Student: The target is glutaredoxin from Actinomycetes: MHEVTVMTREGCHACADAISDVRRICAELGVSWSEQDVDADPELRAEYGDRIPVFLIDGVEHGYWKIEEDRFRRALAR

The starting nanobody is: QVQLQESGGGLVQAGGSLRLSCAASGRTDSIYSMGWFRQAPGKEREFVATIIWRFGITYYTDSVKGRFTISRDNAKNTVYLQMNSLKPDDTAVYYCAAALDRRRPVRELETYNYWGQGTQVTVSS

Predicted starting complex, target first:
């Protein structure tokens, strides 16, 4: 079973919309997910901080900014 | 290129704790993730836990969540698996593994390029 990580930052409006989509889809599919604050770690900020939200599936970057629902569901169905 | 050496296995009663260590040597600057897999007799090797080296992000198989904690020591190129509340079902050879390619899923066996020789964990009733 897959696990989704969403790279986010406090006060990010685009992150709120993306998290709403991730929460809904992961709940429907029974997939675990979590948020990771990029500002909690300098390495995370350096890698992801300029293009949040970023979506990882099992540690592999899947996409960023917005969830493309069909593509996201297909990745989680594997 | 990368060598992995596990330690810390042993015999423990159910409910007990063990801490496994895995030291990496060689070309360790290329490691993306390190983790643990285990294999019980007659079963296939299965994912236990992994940590993304650079970021400290962790992943666990469901059966160990809340009981096992993976961590790292960057200065020593070492990962640890703290195993609490051990059950007889946790009995297995535990293998340390390291992966180089950030584009491959961390819970898949085929992702991992380097493997240790394994350390036995035995949990008795």
């Amino acid at each position: 079973m897959h696990e989704v990580t969403v790279m986010t930052r406090e006060g990010c409006h685009a992150c709120a919309d993306a998290i709403s989509d991730v929460r809904r889809i992961c709940a429907e599919l029974g997939v675990s997910w979590s948020e990771q604050d990029v500002d909690a770690d300098p390495e995370l900020r350096a890698e992801y901080g300029d293009r949040i939200p970023v979506f990882l599936i099992d540690g592999v970057e899947h996409g960023y900014w917005k969830i493309e629902e069909d593509r996201f569901r297909r990745a989680l169905a594997r | 290129q990368v060598q992995l050496q596990e330690s810390g296995g042993g015999l423990v009663q159910a409910g007990g704790s063990l801490r496994l260590s895995c030291a990496a040597s060689g070309r360790t600057d290329s490691i993306y993730s390190m983790g643990w897999f285990r294999q019980a007799p007659g079963k296939e090797r299965e994912f236990v836990a992994t940590i993304i080296w650079r970021f400290g992000i962790t992943y666990y198989t469901d059966s160990v969540k809340g009981r096992f904690t993976i961590s790292r020591d960057n200065a020593k190129n070492t990962v640890y698996l703290q195993m609490n509340s051990l059950k007889p079902d946790d009995t297995a050879v535990y293998y340390c593994a390291a992966a180089l390619d950030r584009r491959r899923p961390v819970r898949e066996l085929e992702t991992y390029n380097y493997w240790g020789q394994g350390t036995q964990v035995t949990v008795s009733s």

Tutor: All structures and binding outcomes here are computed rather than measured.

Student: Briefly, what does Y59K, numbered sequentially along the nanobody, do to predicted binding?

Tutor: It impairs it greatly. In CDR2, Y59 lies against the target's E3, D58 and G59, hydrogen-bonding to T5 and the G59 backbone. The mutant has no reliable pose, so lysine's charge probably cannot replace the ring, even beside acidic residues.

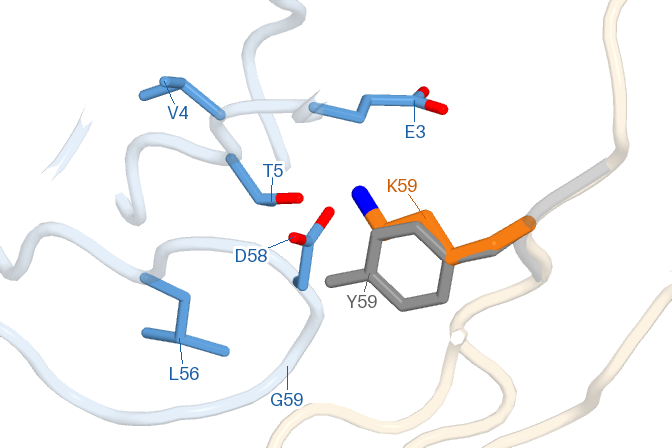
Y59K laid onto the baseline pose near the target's E3, T5 and G59, with the old side chain gray, the new orange and target residues blue. Only one of the repeated predictions is pictured each time, with dashes for its possible hydrogen bonds; a bond that most other predictions lack is treated as absent in the text.

Student: Is R54K/R104W predicted to outperform the baseline?

Tutor: No, it falls far short. R54 in CDR2 forms salt bridges with the target's helical E43 and E47, while R104 in CDR3 only grazes its D58 and V60. The mutant cannot be placed confidently, and either swap could be responsible.

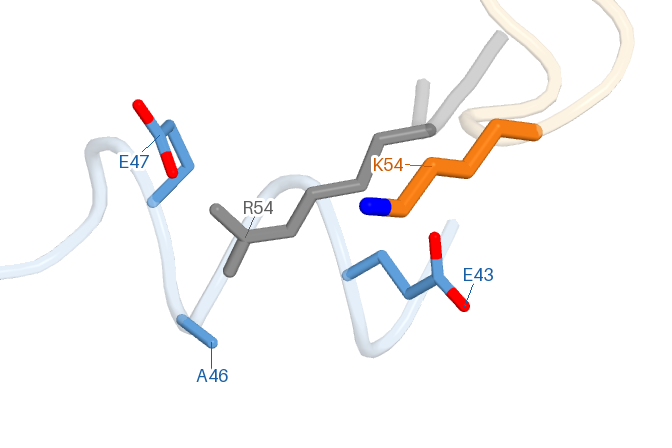
R54K beside the target's E43 and E47.

Student: How does R107A stack up in the predictions?

Tutor: Behind the baseline. R107 in CDR3 packs against the target's M1 and D58, hydrogen-bonds to the M1 backbone and forms salt bridges with E3 and D58. Alanine keeps no stable contact, presumably being too short. The binder's Y32 also loses its hydrogen bond to the target's G59 backbone.

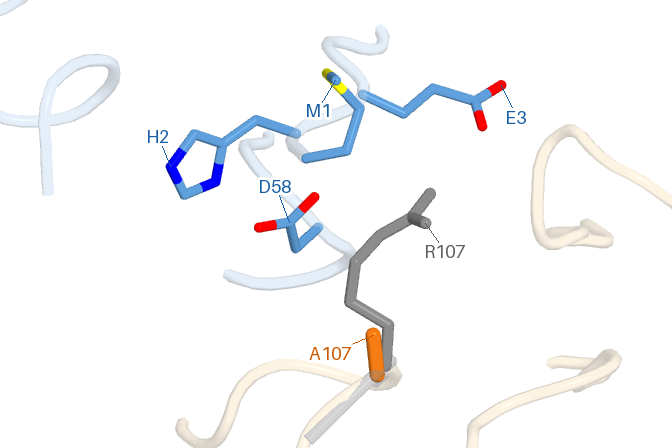
R107A near the target's M1, E3 and D58.

Student: And R107F's effect on predicted binding?

Tutor: It improves it, making this mutant the baseline. Phenylalanine gives up arginine's polar bonds but rests against the target's M1, H2, E3 and D58. The binder's Y32 and Y59 lose their hydrogen bonds to the target's G59 backbone, and Y59 leaves D58. A well-fitted nonpolar ring apparently outweighs these losses.

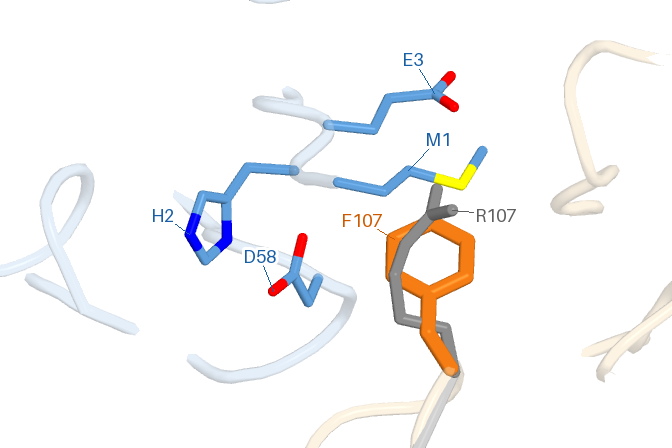
R107F with the target's M1, H2, E3 and D58.

Student: Is F55W/V106F expected to beat the baseline?

Tutor: No, it does much worse. F55 in CDR2 nestles against the target's E43, L44, E47 and Y48. V106 in CDR3 packs against the target's D58, and their backbones share a hydrogen bond. No dependable pose emerges. Both swaps add bulk, so either might crowd the interface.

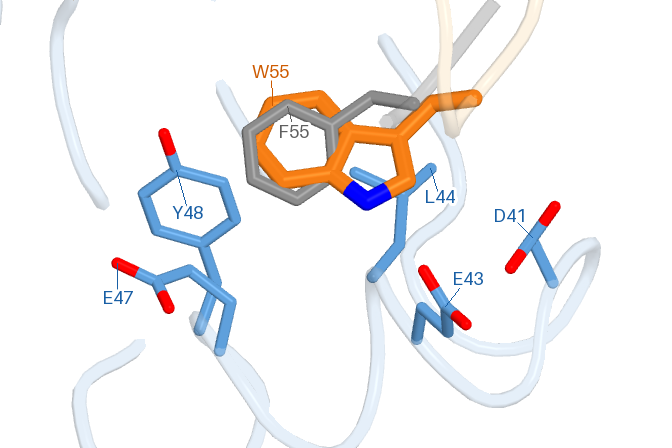
F55W by the target's E43, L44, E47 and Y48.

Student: Where do the predictions place R102K/F107Y?

Tutor: Far behind. R102 in CDR3 has a salt bridge to the target's E47 and a hydrogen bond to Y48, and F107 covers the start of the target chain. Both swaps look conservative, yet the mutant lacks a trustworthy pose, and this pair cannot tell us which matters.

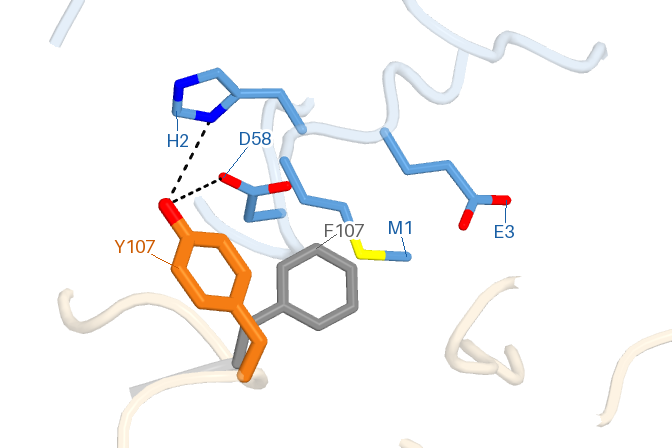
F107Y near the target's M1, H2, E3 and D58.

Student: Briefly, I57L and predicted binding?

Tutor: It improves, and the swap joins the baseline. I57 in CDR2 touches the target's L44, whereas leucine reaches both L44 and Q36. The binder's Y59 loses its hydrogen bond to the target's T5, but moving the branch outward seems to give a better fit at the same size.

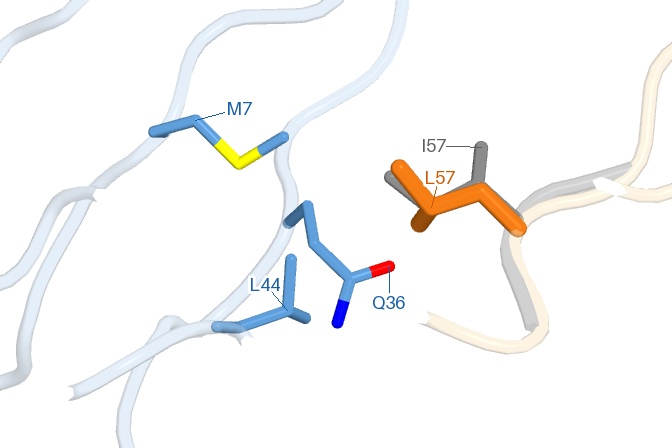
I57L with the target's Q36 and L44.

Student: Does R104N outperform the baseline in the predictions?

Tutor: No, it underperforms. Arginine brushes the target's D58 and V60, and asparagine brushes only V60. Such faint contacts explain little, though losing a positive charge near an acidic surface may matter.

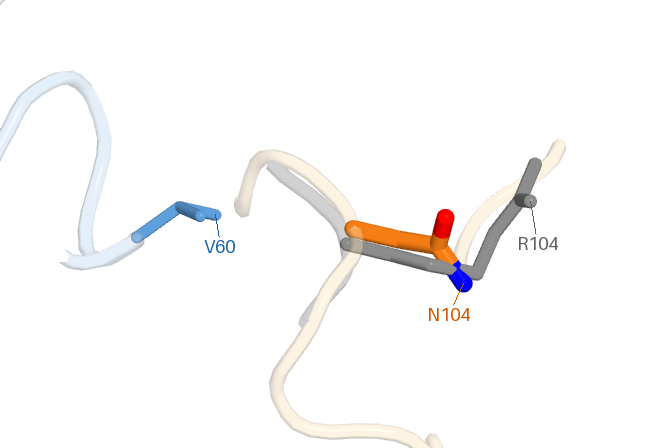
R104N near the target's V60.

Student: How is R54Y predicted to compare?

Tutor: It trails by a wide margin. The salt bridges to the target's E43 and E47 disappear, and tyrosine hardly reaches E43. This acidic pair seems to favor arginine's long reach and broad, charged tip.

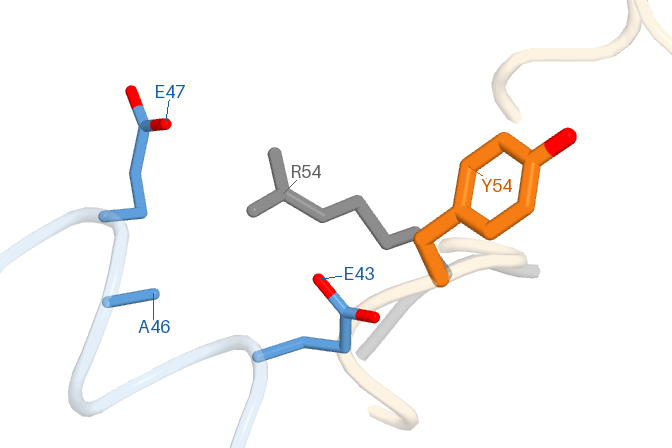
R54Y beside the target's E43 and E47.

Student: What does R54S/F55R do to predicted binding?

Tutor: It impairs it severely, leaving no credible pose. Serine is too short and uncharged to replace R54's salt bridges, and position 55 loses the ring that sits against the target's L44 and Y48. Moving arginine one place along apparently cannot compensate, though the swaps' effects are not separable.

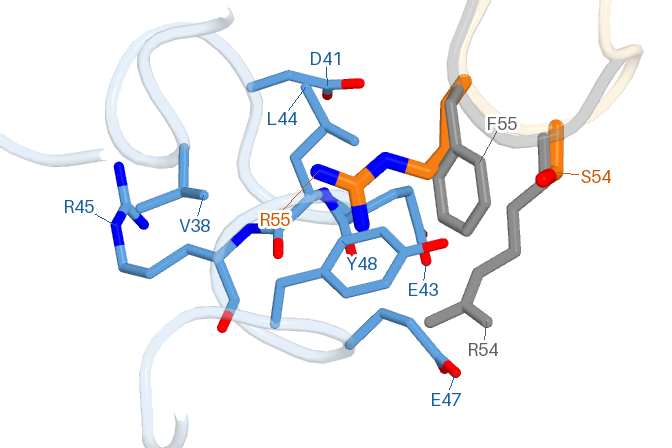
R54S/F55R laid onto the baseline pose near the target's E43, L44, E47 and Y48.

Student: Is Y32N/E108D predicted to outdo the baseline?

Tutor: Yes, and both swaps carry forward. Position 32 in CDR1 has no lasting target contact as either tyrosine or asparagine. E108 in CDR3 skims the target's R78, while the shorter aspartate makes no stable contact. The contacts do not explain the gain, and neither swap can be credited alone.

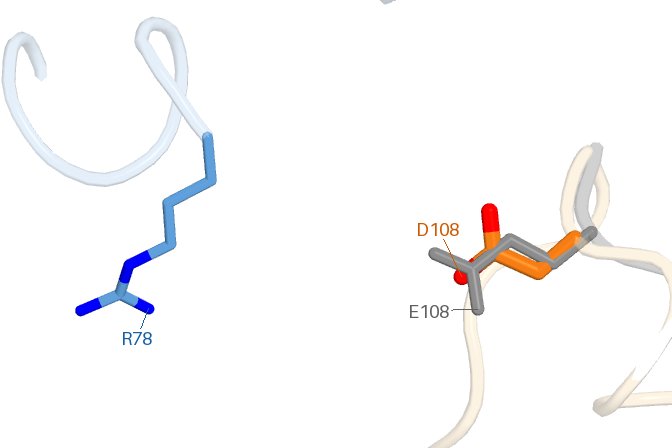
E108D near the target's R78.

Student: How does V106T stack up on predicted binding?

Tutor: Far behind, with no reliable pose. Threonine has nearly valine's shape but trades a methyl for a hydroxyl. That polar group may be costly to bury where the binder's backbone pairs with the target's D58.

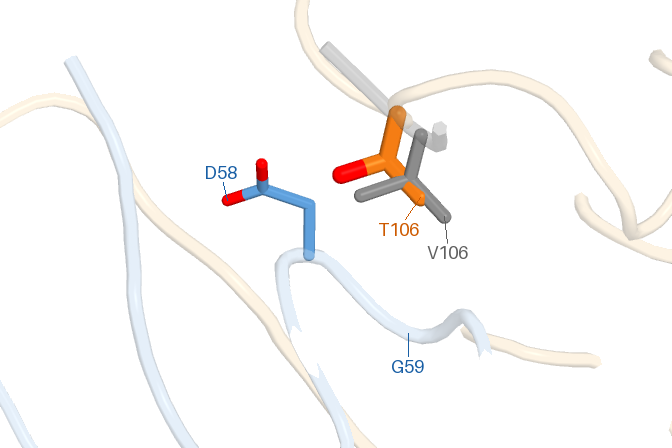
V106T beside the target's D58 and G59.

Student: Briefly, P105N's predicted effect?

Tutor: It impairs binding. P105 in CDR3 only lightly touches the target's D58 and V60. Asparagine packs against D58 and hydrogen-bonds to it, but the binder's V106 loses its own packing there. Proline's rigidity may help hold the loop in place.

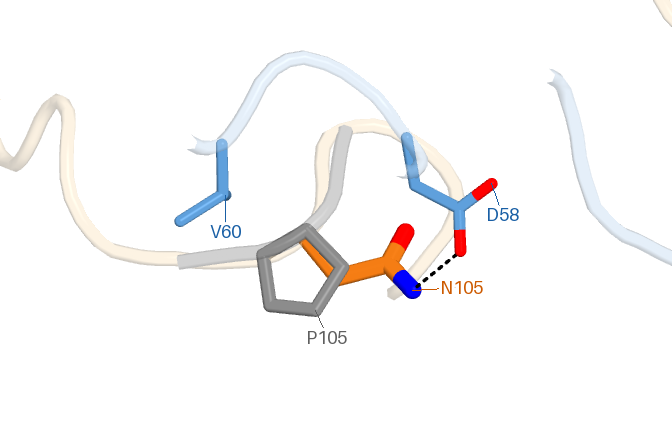
P105N with the target's D58 and V60.

Student: Is R54Y/F55Y expected to outperform the baseline?

Tutor: No, it underperforms badly. Y54 again lacks the salt bridges and just grazes the target's E43. Y55 keeps packing against E43 and L44, loses it with E47 and Y48, and hydrogen-bonds to Y48 instead. R54Y alone already causes a large drop, so we can say only that F55Y does not rescue it.

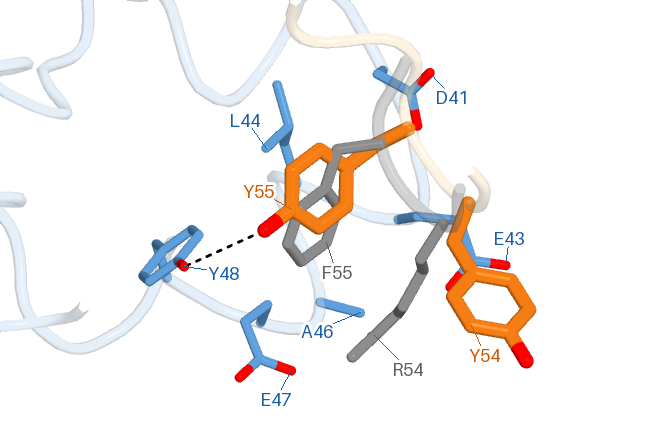
R54Y/F55Y among the target's E43, L44, E47 and Y48.

Student: Where does L57F stand in the predictions?

Tutor: Far behind the baseline. Phenylalanine retains leucine's contacts with the target's Q36 and L44 and adds M7. The extra contact does not explain a loss, but the larger, rigid ring may strain a site that leucine fits comfortably.

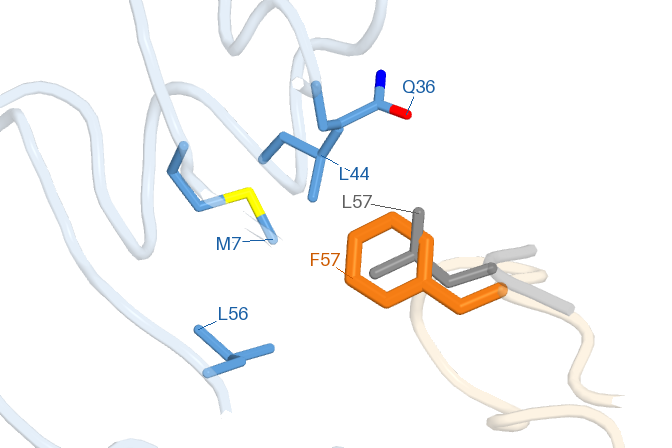
L57F with the target's M7, Q36 and L44.

Student: What about Y59S/F107T and predicted binding?

Tutor: It weakens greatly. Serine trades Y59's packing on the target's E3 and G59 for a hydrogen bond to E3. Threonine keeps D58 but loses M1, H2 and E3. The binder's I52 gains contact with the target's G59, while its L57 and V106 stop packing against L44 and D58 respectively. Removing both rings probably loosens the whole interface.

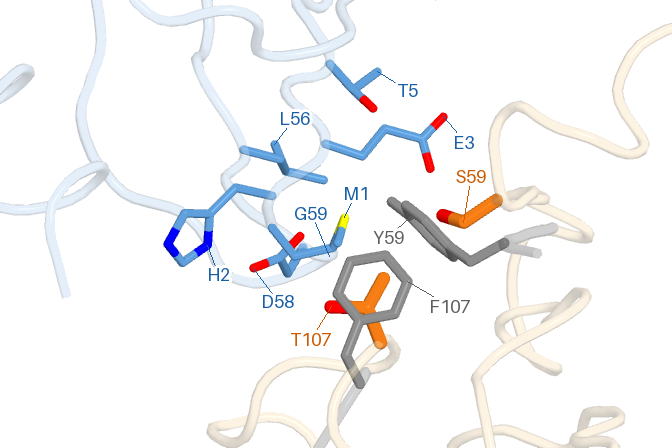
Y59S/F107T near the target's M1, H2, E3, D58 and G59.

Student: Does Y59G beat the baseline in the predictions?

Tutor: No, it is much worse, and its pose is uncertain. Glycine leaves no side chain to cover the target's E3 and G59, and it makes the backbone more flexible. As with lysine, the missing ring is a likely cause.

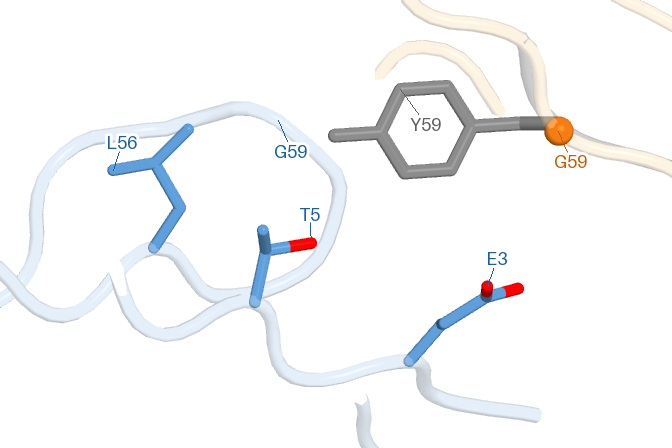
Y59G laid onto the baseline pose near the target's E3 and G59.

Student: How is Y59K/R104D predicted to stack up?

Tutor: Far behind, again without a convincing pose. Y59's ring leaves the target's E3 and G59, and R104, which just touches the target's V60, becomes acidic. Y59K alone is very damaging in the starting design, so it may be sufficient here, and R104D's share is unknown.

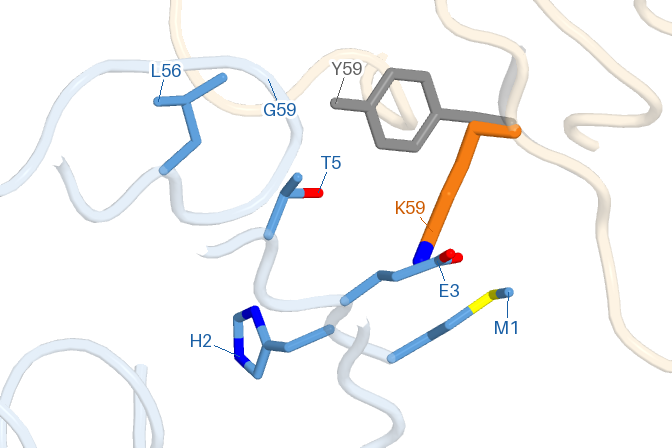
Y59K laid onto the baseline pose near the target's E3, T5 and G59.

Student: Briefly, F107Y and predicted binding?

Tutor: It drops sharply. Tyrosine keeps the packing against the target's M1, H2, E3 and D58 and even adds a hydrogen bond to E3, so the contacts do not account for it. Perhaps the hydroxyl shifts the ring or is costly to strip of water. This swap could also explain the R102K/F107Y result, leaving R102K's effect open.

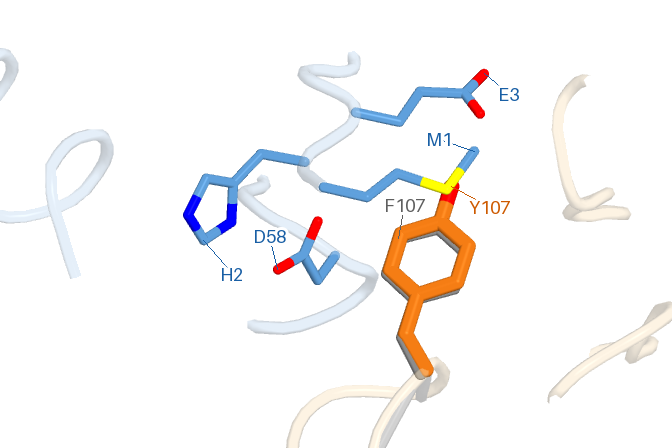
F107Y with the target's M1, H2, E3 and D58.

Student: Which design is best overall?

Tutor: The one carrying Y32N/I57L/R107F/E108D, which has a confidently modelled interface and is predicted to bind far better than the start.

Its sequence is: QVQLQESGGGLVQAGGSLRLSCAASGRTDSINSMGWFRQAPGKEREFVATIIWRFGLTYYTDSVKGRFTISRDNAKNTVYLQMNSLKPDDTAVYYCAAALDRRRPVFDLETYNYWGQGTQVTVSS

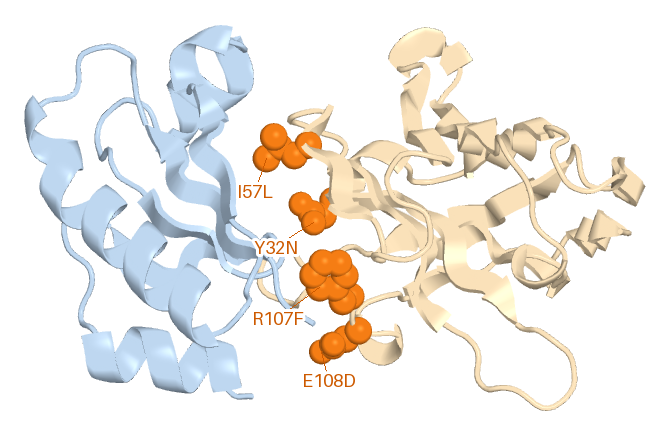
The whole final complex, with the target pale blue, the binder pale orange and side chains that differ from the start as orange spheres.

Student: What does this target want from a binder?

Tutor: The predictions favor covering two patches. At the target's helix, they favor arginine at binder position 54 for E43 and E47, with R102 also pairing with E47. The best design keeps F55 against L44 and Y48, and medium-sized leucine at 57 suits the target's Q36 and L44.

At the other patch, they favor phenylalanine at 107 over the target's M1, H2, E3 and D58, and tyrosine at 59 over its E3 and G59. Nonpolar valine at 106 suits the backbone pairing with D58, and the binder's framework K65 adds a salt bridge to E3. Keeping R104 and P105 is favored despite their light contacts, as is the N32/D108 pair, for unclear reasons.

The predictions argue against losing the charge at 54 or the ring at 59, putting a ring at 57, shrinking 107 to alanine, or adding a hydroxyl at 106 or 107. Here, a good fit appears to count for more than an extra hydrogen bond.